Researcher: The binder covers a patch of strands and neighbouring loops on a pili assembly chaperone N-terminal domain-containing protein from Pontixanthobacter aquaemixtae. It is a nanobody, numbered sequentially rather than by an antibody scheme.

Target sequence: MALAAAPAVAVGLSPLEKGGLTDSASKAFYLTVINPYNDVREFKLYVERSDGSQVEIRPQRLRIAGQKQRRVLVILNDLAPGEAKTVRVCASLAKQQGIINARVCSDLSARRVDRRAVEPGDGN

Starting nanobody: QVQLQESGGGLVQPGGSLRLSCAASGSISSLYFMGWYRQPPGKQREWVATIFSDGGTDYADSVKGRFAISRDNAKNTVYLQMNDLKPEDTAVYYCNALKGSRESWGQGTQVTVSS

Predicted starting complex, target first:
């Protein structure tokens, strides 16, 4: 289905939204980048919008064989205790292909929690 | 800018059950996650449970196996089923939601577990 509409889609990205919890200052997510073309293409990922999070993307640029996919690691850093942060990470072709450089974006949200809070039965 | 209102709190005996509800003023299907927190008397507010946009759930160690979070997108409501309640579960329970960079909190509902 998506491949039949390939001229309108220059890149696939999954998932388009993901939430996660962490016990630490960092939360990692995997995004899958999908090449809808029949030949090798290079894609880039970038932070389009951040709410102040320090974000690492590994790798930021990647080559993908035709009709194949690769995973990319995105790490949200510097979460304070109890803090929630959301970033938008986008993927596009590394080189513009025509007048419009199409992109697909994923919203990633992380919250730092304390899993070991108050246990039942604590004494006085 | 979703507004949240908790209900379902009350007085219950140890070992009893309660179901908390959190009604949202708008669609919850677009929220990244919703959750429950609680503030026991004289203590800091602590995380209890979260439900994610994909339906996944996660729980604090102290409530895992006794509490279940769920949601009904048609009713824009999140629930916390609380079973095998203990005196240590006594707290004000707050609903929380995150959409984009916007976080919403409810006003809280009191749960008291006592003989």

Modeller: All the structures and outcomes we discuss are predictions, not measurements. Each design mutates the parent sequence, meaning the best nanobody so far, and is compared with it.

Researcher: What does D58Y do in CDR2?

Modeller: It is computed to be strongly unfavorable. D58 forms a salt bridge with target R115 and rests against target L21. With tyrosine, no reliable pose emerges, perhaps because the charge pairing is gone.

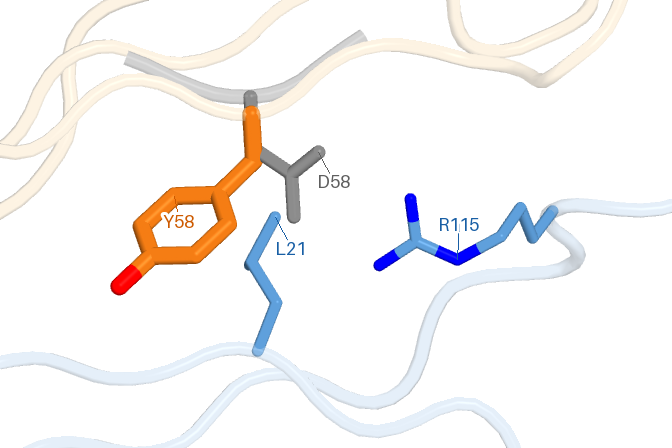
D58Y near target L21 and R115, with the old side chain gray, the new one orange and target residues blue. Throughout, dashed lines are the polar contacts of just the one model drawn; the text counts only contacts that most of the models share.

Researcher: And F52V with Y59H, also in CDR2?

Modeller: The pair is computed to be very unfavorable, leaving the binder's placement uncertain. In the parent sequence, F52 covers target G19, G20 and L21, while Y59 makes a backbone hydrogen bond to target R115. Valine may be too small to cover that stretch, but the mutations' effects cannot be separated.

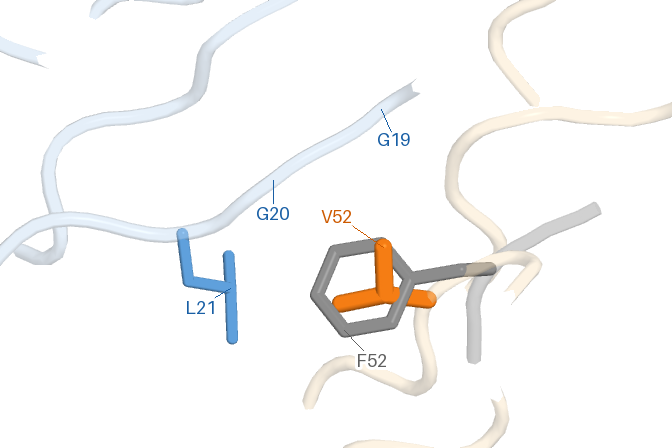
F52V beside target G19, G20 and L21.

Researcher: What about Y32T in CDR1?

Modeller: That is computed to be favorable, and it enters the parent sequence. Tyrosine hydrogen-bonds to target D107. Threonine instead bonds to target E17 through both backbone and side chain, still touching target S109. A short polar residue seems to suit that glutamate.

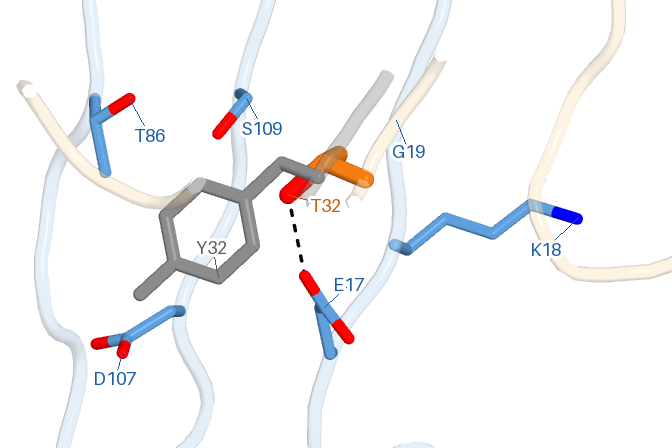
Y32T among target E17, K18, G19, T86, D107 and S109.

Researcher: How does S101F fare in CDR3?

Modeller: It is computed to be favorable and is carried forward with T32. Serine only grazes target T86, whereas phenylalanine lies against target R49, S50, D51, T86, V87 and R88. That broad coverage probably outweighs binder T32 and F33 losing contact with target S109.

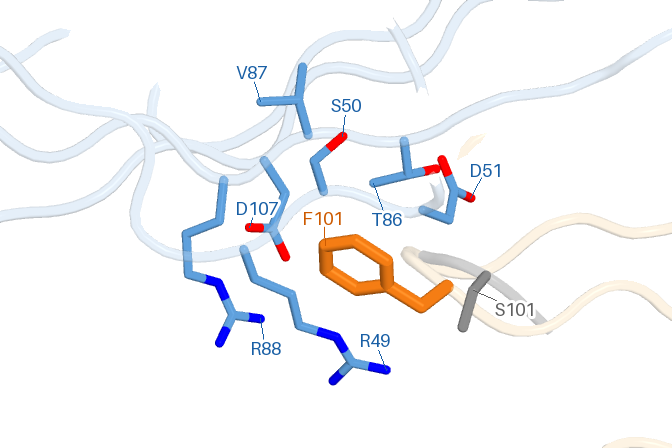
S101F with target R49, S50, D51, T86, V87, R88 and D107.

Researcher: Suppose we combine F33S in CDR1 with Y59R.

Modeller: This design is computed to be strongly unfavorable. F33 sits against target G19 and R111, but serine holds no lasting contact. R59 only brushes target R115, losing the backbone bond, and binder T50 leaves target L21. Lost bulk and added positive charge could both contribute.

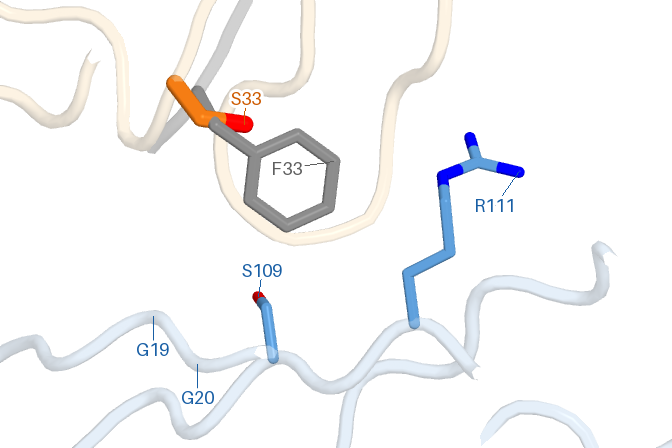
F33S near target G19, G20, S109 and R111.

Researcher: What happens with T32F and F101Q?

Modeller: Together they are computed to be highly unfavorable. F32 touches target E17, D107 and S109 but lacks threonine's hydrogen bond, and Q101 keeps only target D51 from the ring's patch. Binder K99 loses a salt bridge to target E17, although binder D54 gains one to target K18.

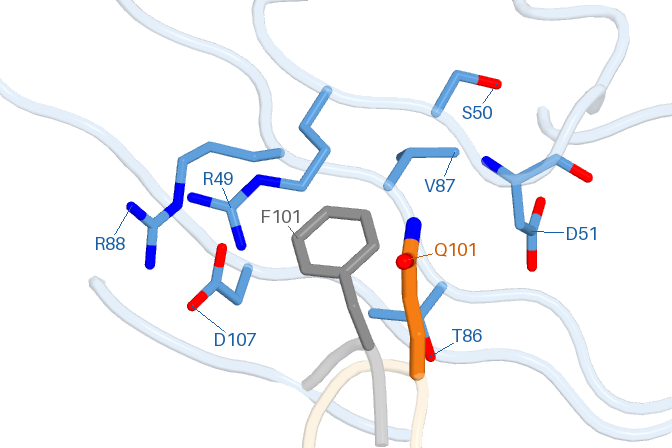
F101Q with target R49, S50, D51, T86, V87, R88 and D107.

Researcher: And T50D in CDR2?

Modeller: It is computed to be very unfavorable, with no dependable pose. T50 rests on target L21, and a carboxylate would plausibly shed water there with little in return from the hydrocarbon.

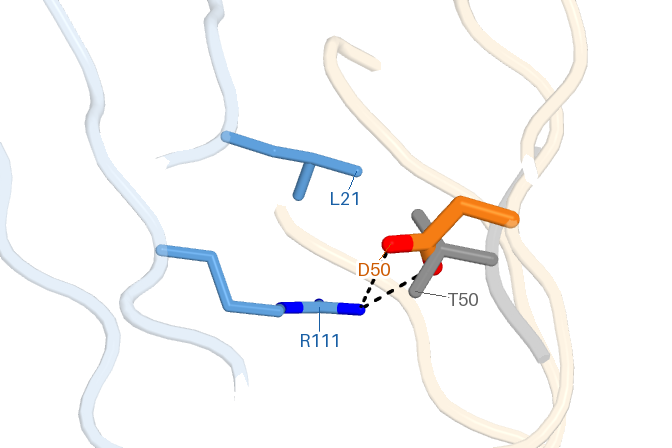
T50D near target L21 and R111.

Researcher: How about L98D with E103V in CDR3?

Modeller: That combination is computed to be strongly unfavorable, again without a trustworthy pose. L98 lightly touches target T86 and S109, while E103 forms a salt bridge with target R111. Valine cannot supply that pairing, though the new aspartate may also matter.

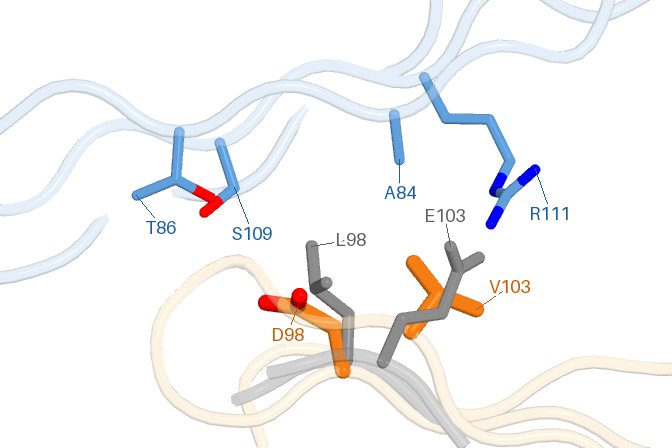
E103V and L98D overlaid on the parent's pose, with target A84, T86, S109 and R111.

Researcher: What of T32I with F101Y?

Modeller: The result is computed to be unfavorable. Isoleucine touches target E17 and S109 but gives up the hydrogen bond, and binder K99 loses its salt bridge. Y101 hydrogen-bonds to the backbone of target R49 and R88, yet packs only against R49 and T86. The new bonds apparently fail to offset the combined losses.

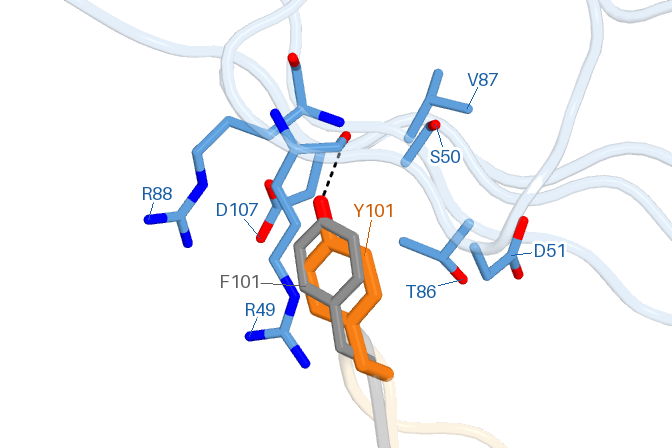
F101Y with target R49, S50, D51, T86, V87, R88 and D107.

Researcher: What does F33E do?

Modeller: It is computed to be highly unfavorable, and the binder finds no convincing placement. Glutamate might seem a partner for target R111, but the ring it replaces lies against both that arginine and target G19. The site probably needs a broad face more than a charge.

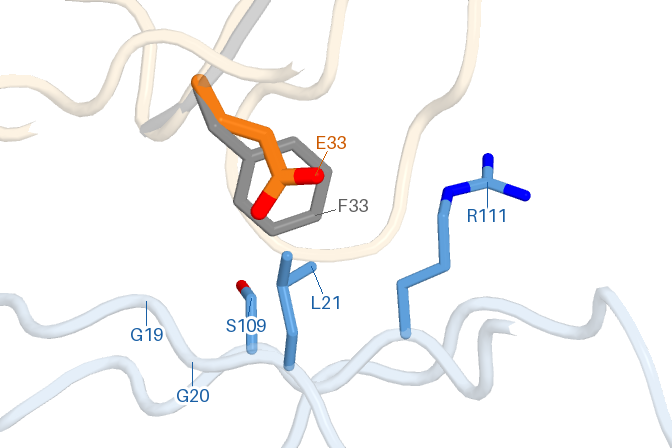
F33E overlaid on the parent's pose, with target G19, G20, L21, S109 and R111.

Researcher: And T32R with E103R?

Modeller: This pair is computed to be strongly unfavorable. The binder adopts a different pose, with R32 leaving target E17 for target I34 and Q67, and R103 skimming target A6, V9, L16 and V104. Reversing the charge that faces target R111 may help displace it.

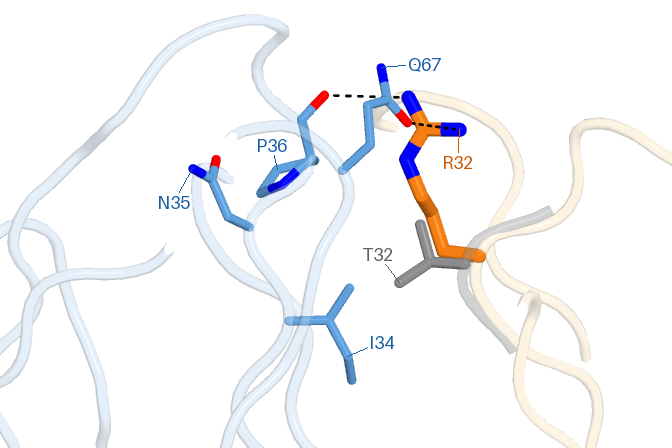
T32R in an overlay of the two designs, with target I34, N35, P36 and Q67.

Researcher: What if T32R comes with F52Y?

Modeller: That is computed to be very unfavorable. R32 gains a salt bridge to target E17 and a hydrogen bond to target S109, but Y52 keeps only target L21, leaving the two glycines. Binder K99 loses its own bridge to E17, and binder Y59 its bond to target R115. One new salt bridge does not guarantee a better interface.

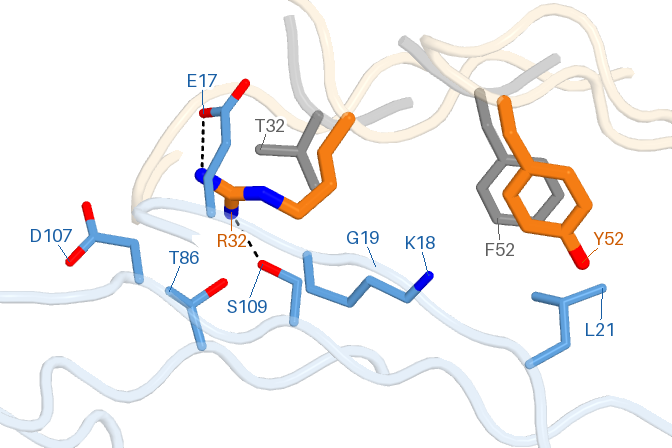
T32R and F52Y with target E17, K18, G19, L21, T86, D107 and S109.

Researcher: How does F101L do alone?

Modeller: It is computed to be unfavorable. Leucine retains only target D51 from phenylalanine's patch, and binder K99 loses its salt bridge, although binder F33 gains contacts. Hydrophobicity alone seems insufficient without the ring's flat surface.

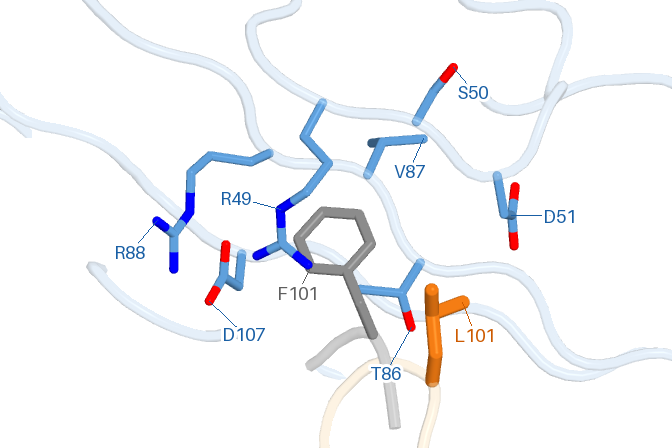
F101L with target R49, S50, D51, T86, V87, R88 and D107.

Researcher: And Y59D?

Modeller: It is computed to be neutral, so the parent sequence stays. Both residues hydrogen-bond to target R115 through their backbone, which likely explains the tolerance.

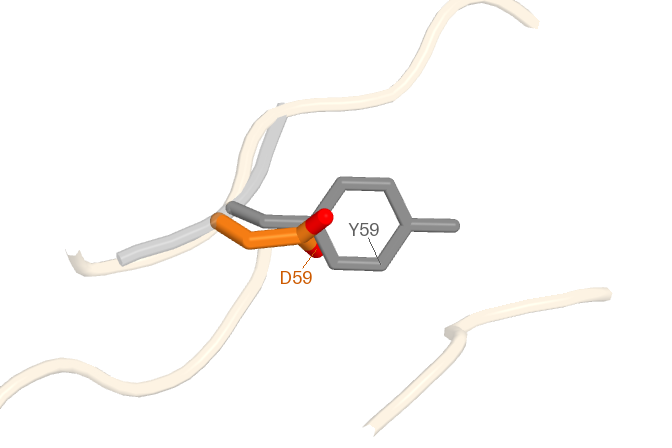
Y59D, with no target residue close enough to draw.

Researcher: What about G100F in CDR3?

Modeller: The mutation is computed to be unfavorable. The backbone bond to target T86 survives and the new ring reaches target D107, but binder F101 loses target R88. Added bulk may disturb its neighbour's fit.

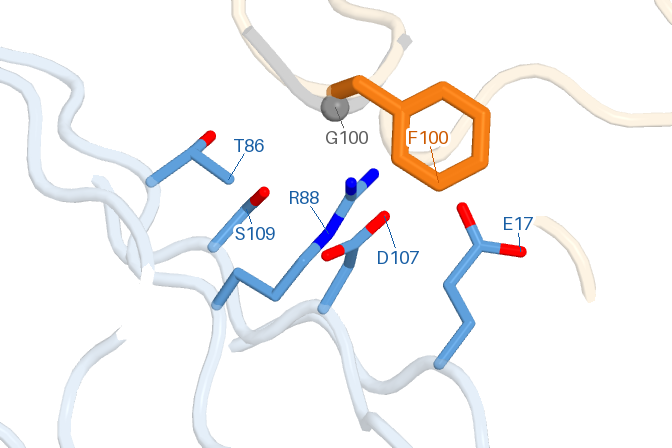
G100F with target E17, T86, R88, D107 and S109.

Researcher: Does Y59F change anything?

Modeller: It is computed to be essentially neutral and is not kept. The backbone bond to target R115 persists, so the hydroxyl looks dispensable.

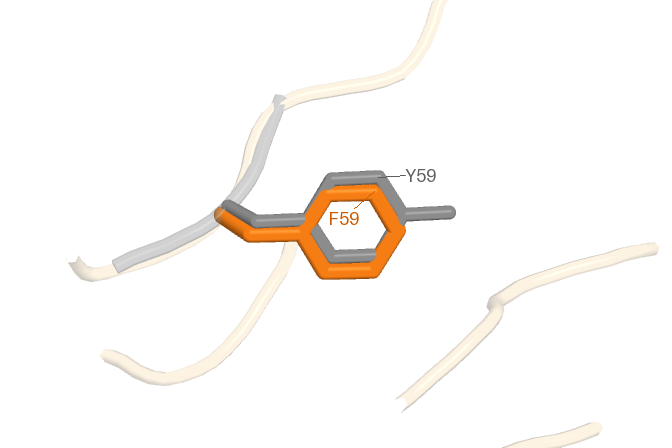
Y59F, with no target residue near enough to show.

Researcher: And S30N in CDR1?

Modeller: This is computed to be neutral, leaving the parent sequence unchanged. Either residue only grazes target E17. Binder E46, in the framework, picks up contact with target A117, to no evident benefit.

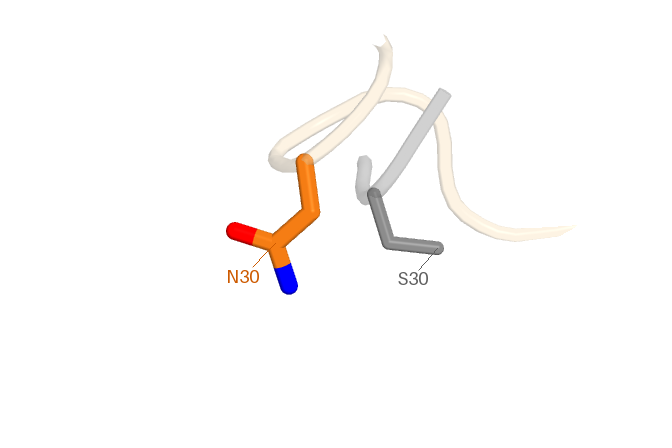
S30N, with no target residue within drawing range.

Researcher: What about F33W with T50N?

Modeller: The pair is computed to be favorable, and both are kept. Tryptophan retains target G19 and R111 and adds target A84, S109 and A110, while uncharged N50 stays against target L21. Binder D54 gains its salt bridge to target K18, though binder K99 loses its bridge, and binder D58 and F101 release target L21 and D51, respectively. The larger ring is a plausible contributor, but neither mutation appears alone.

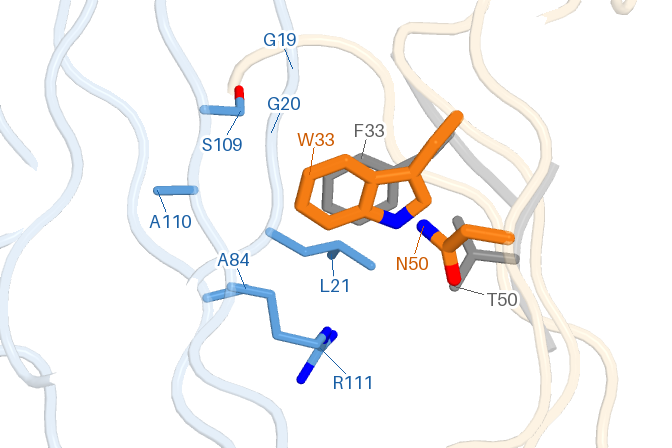
F33W and T50N with target G19, G20, L21, A84, S109, A110 and R111.

Researcher: Which design is best overall?

Modeller: The one carrying Y32T, F33W, T50N and S101F. It is computed to be far more favorable than the start, with a confidently predicted interface.

Final nanobody: QVQLQESGGGLVQPGGSLRLSCAASGSISSLTWMGWYRQPPGKQREWVANIFSDGGTDYADSVKGRFAISRDNAKNTVYLQMNDLKPEDTAVYYCNALKGFRESWGQGTQVTVSS

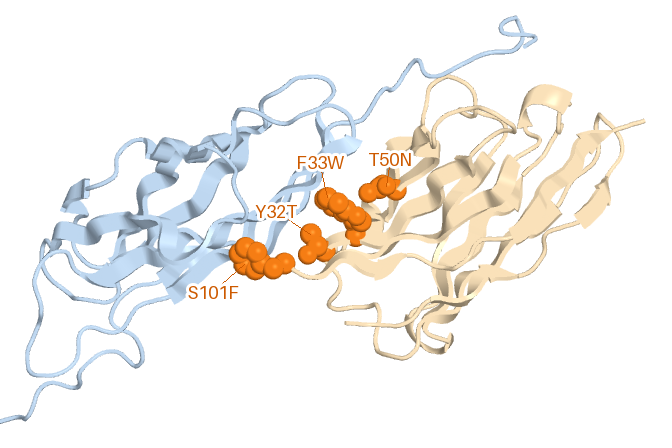
The whole final complex, with the target pale blue, the binder pale orange and side chains that differ from the start as orange spheres.

Researcher: So what does this target want from a binder?

Modeller: The predictions favor broad aromatic faces: W33 against target G19 and S109 to R111, F52 over target G19 to L21, and F101 across target R49, S50 and T86 to R88. They favor small, polar T32 beside target E17, an uncharged residue at binder position 50, and glycine at 100. Acidic binder residues D54, D58 and E103 pair with target K18, R115 and R111, respectively. Framework Y37, W47 and D61 also hold the target's R111 to R115 stretch, though no design varies them. Binder position 59 contributes through its backbone and accepts aspartate or phenylalanine.

The predictions argue against shrinking those aromatic rings, placing an acid at 33 or 50, crowding position 100, or removing the acids that face the target's arginines.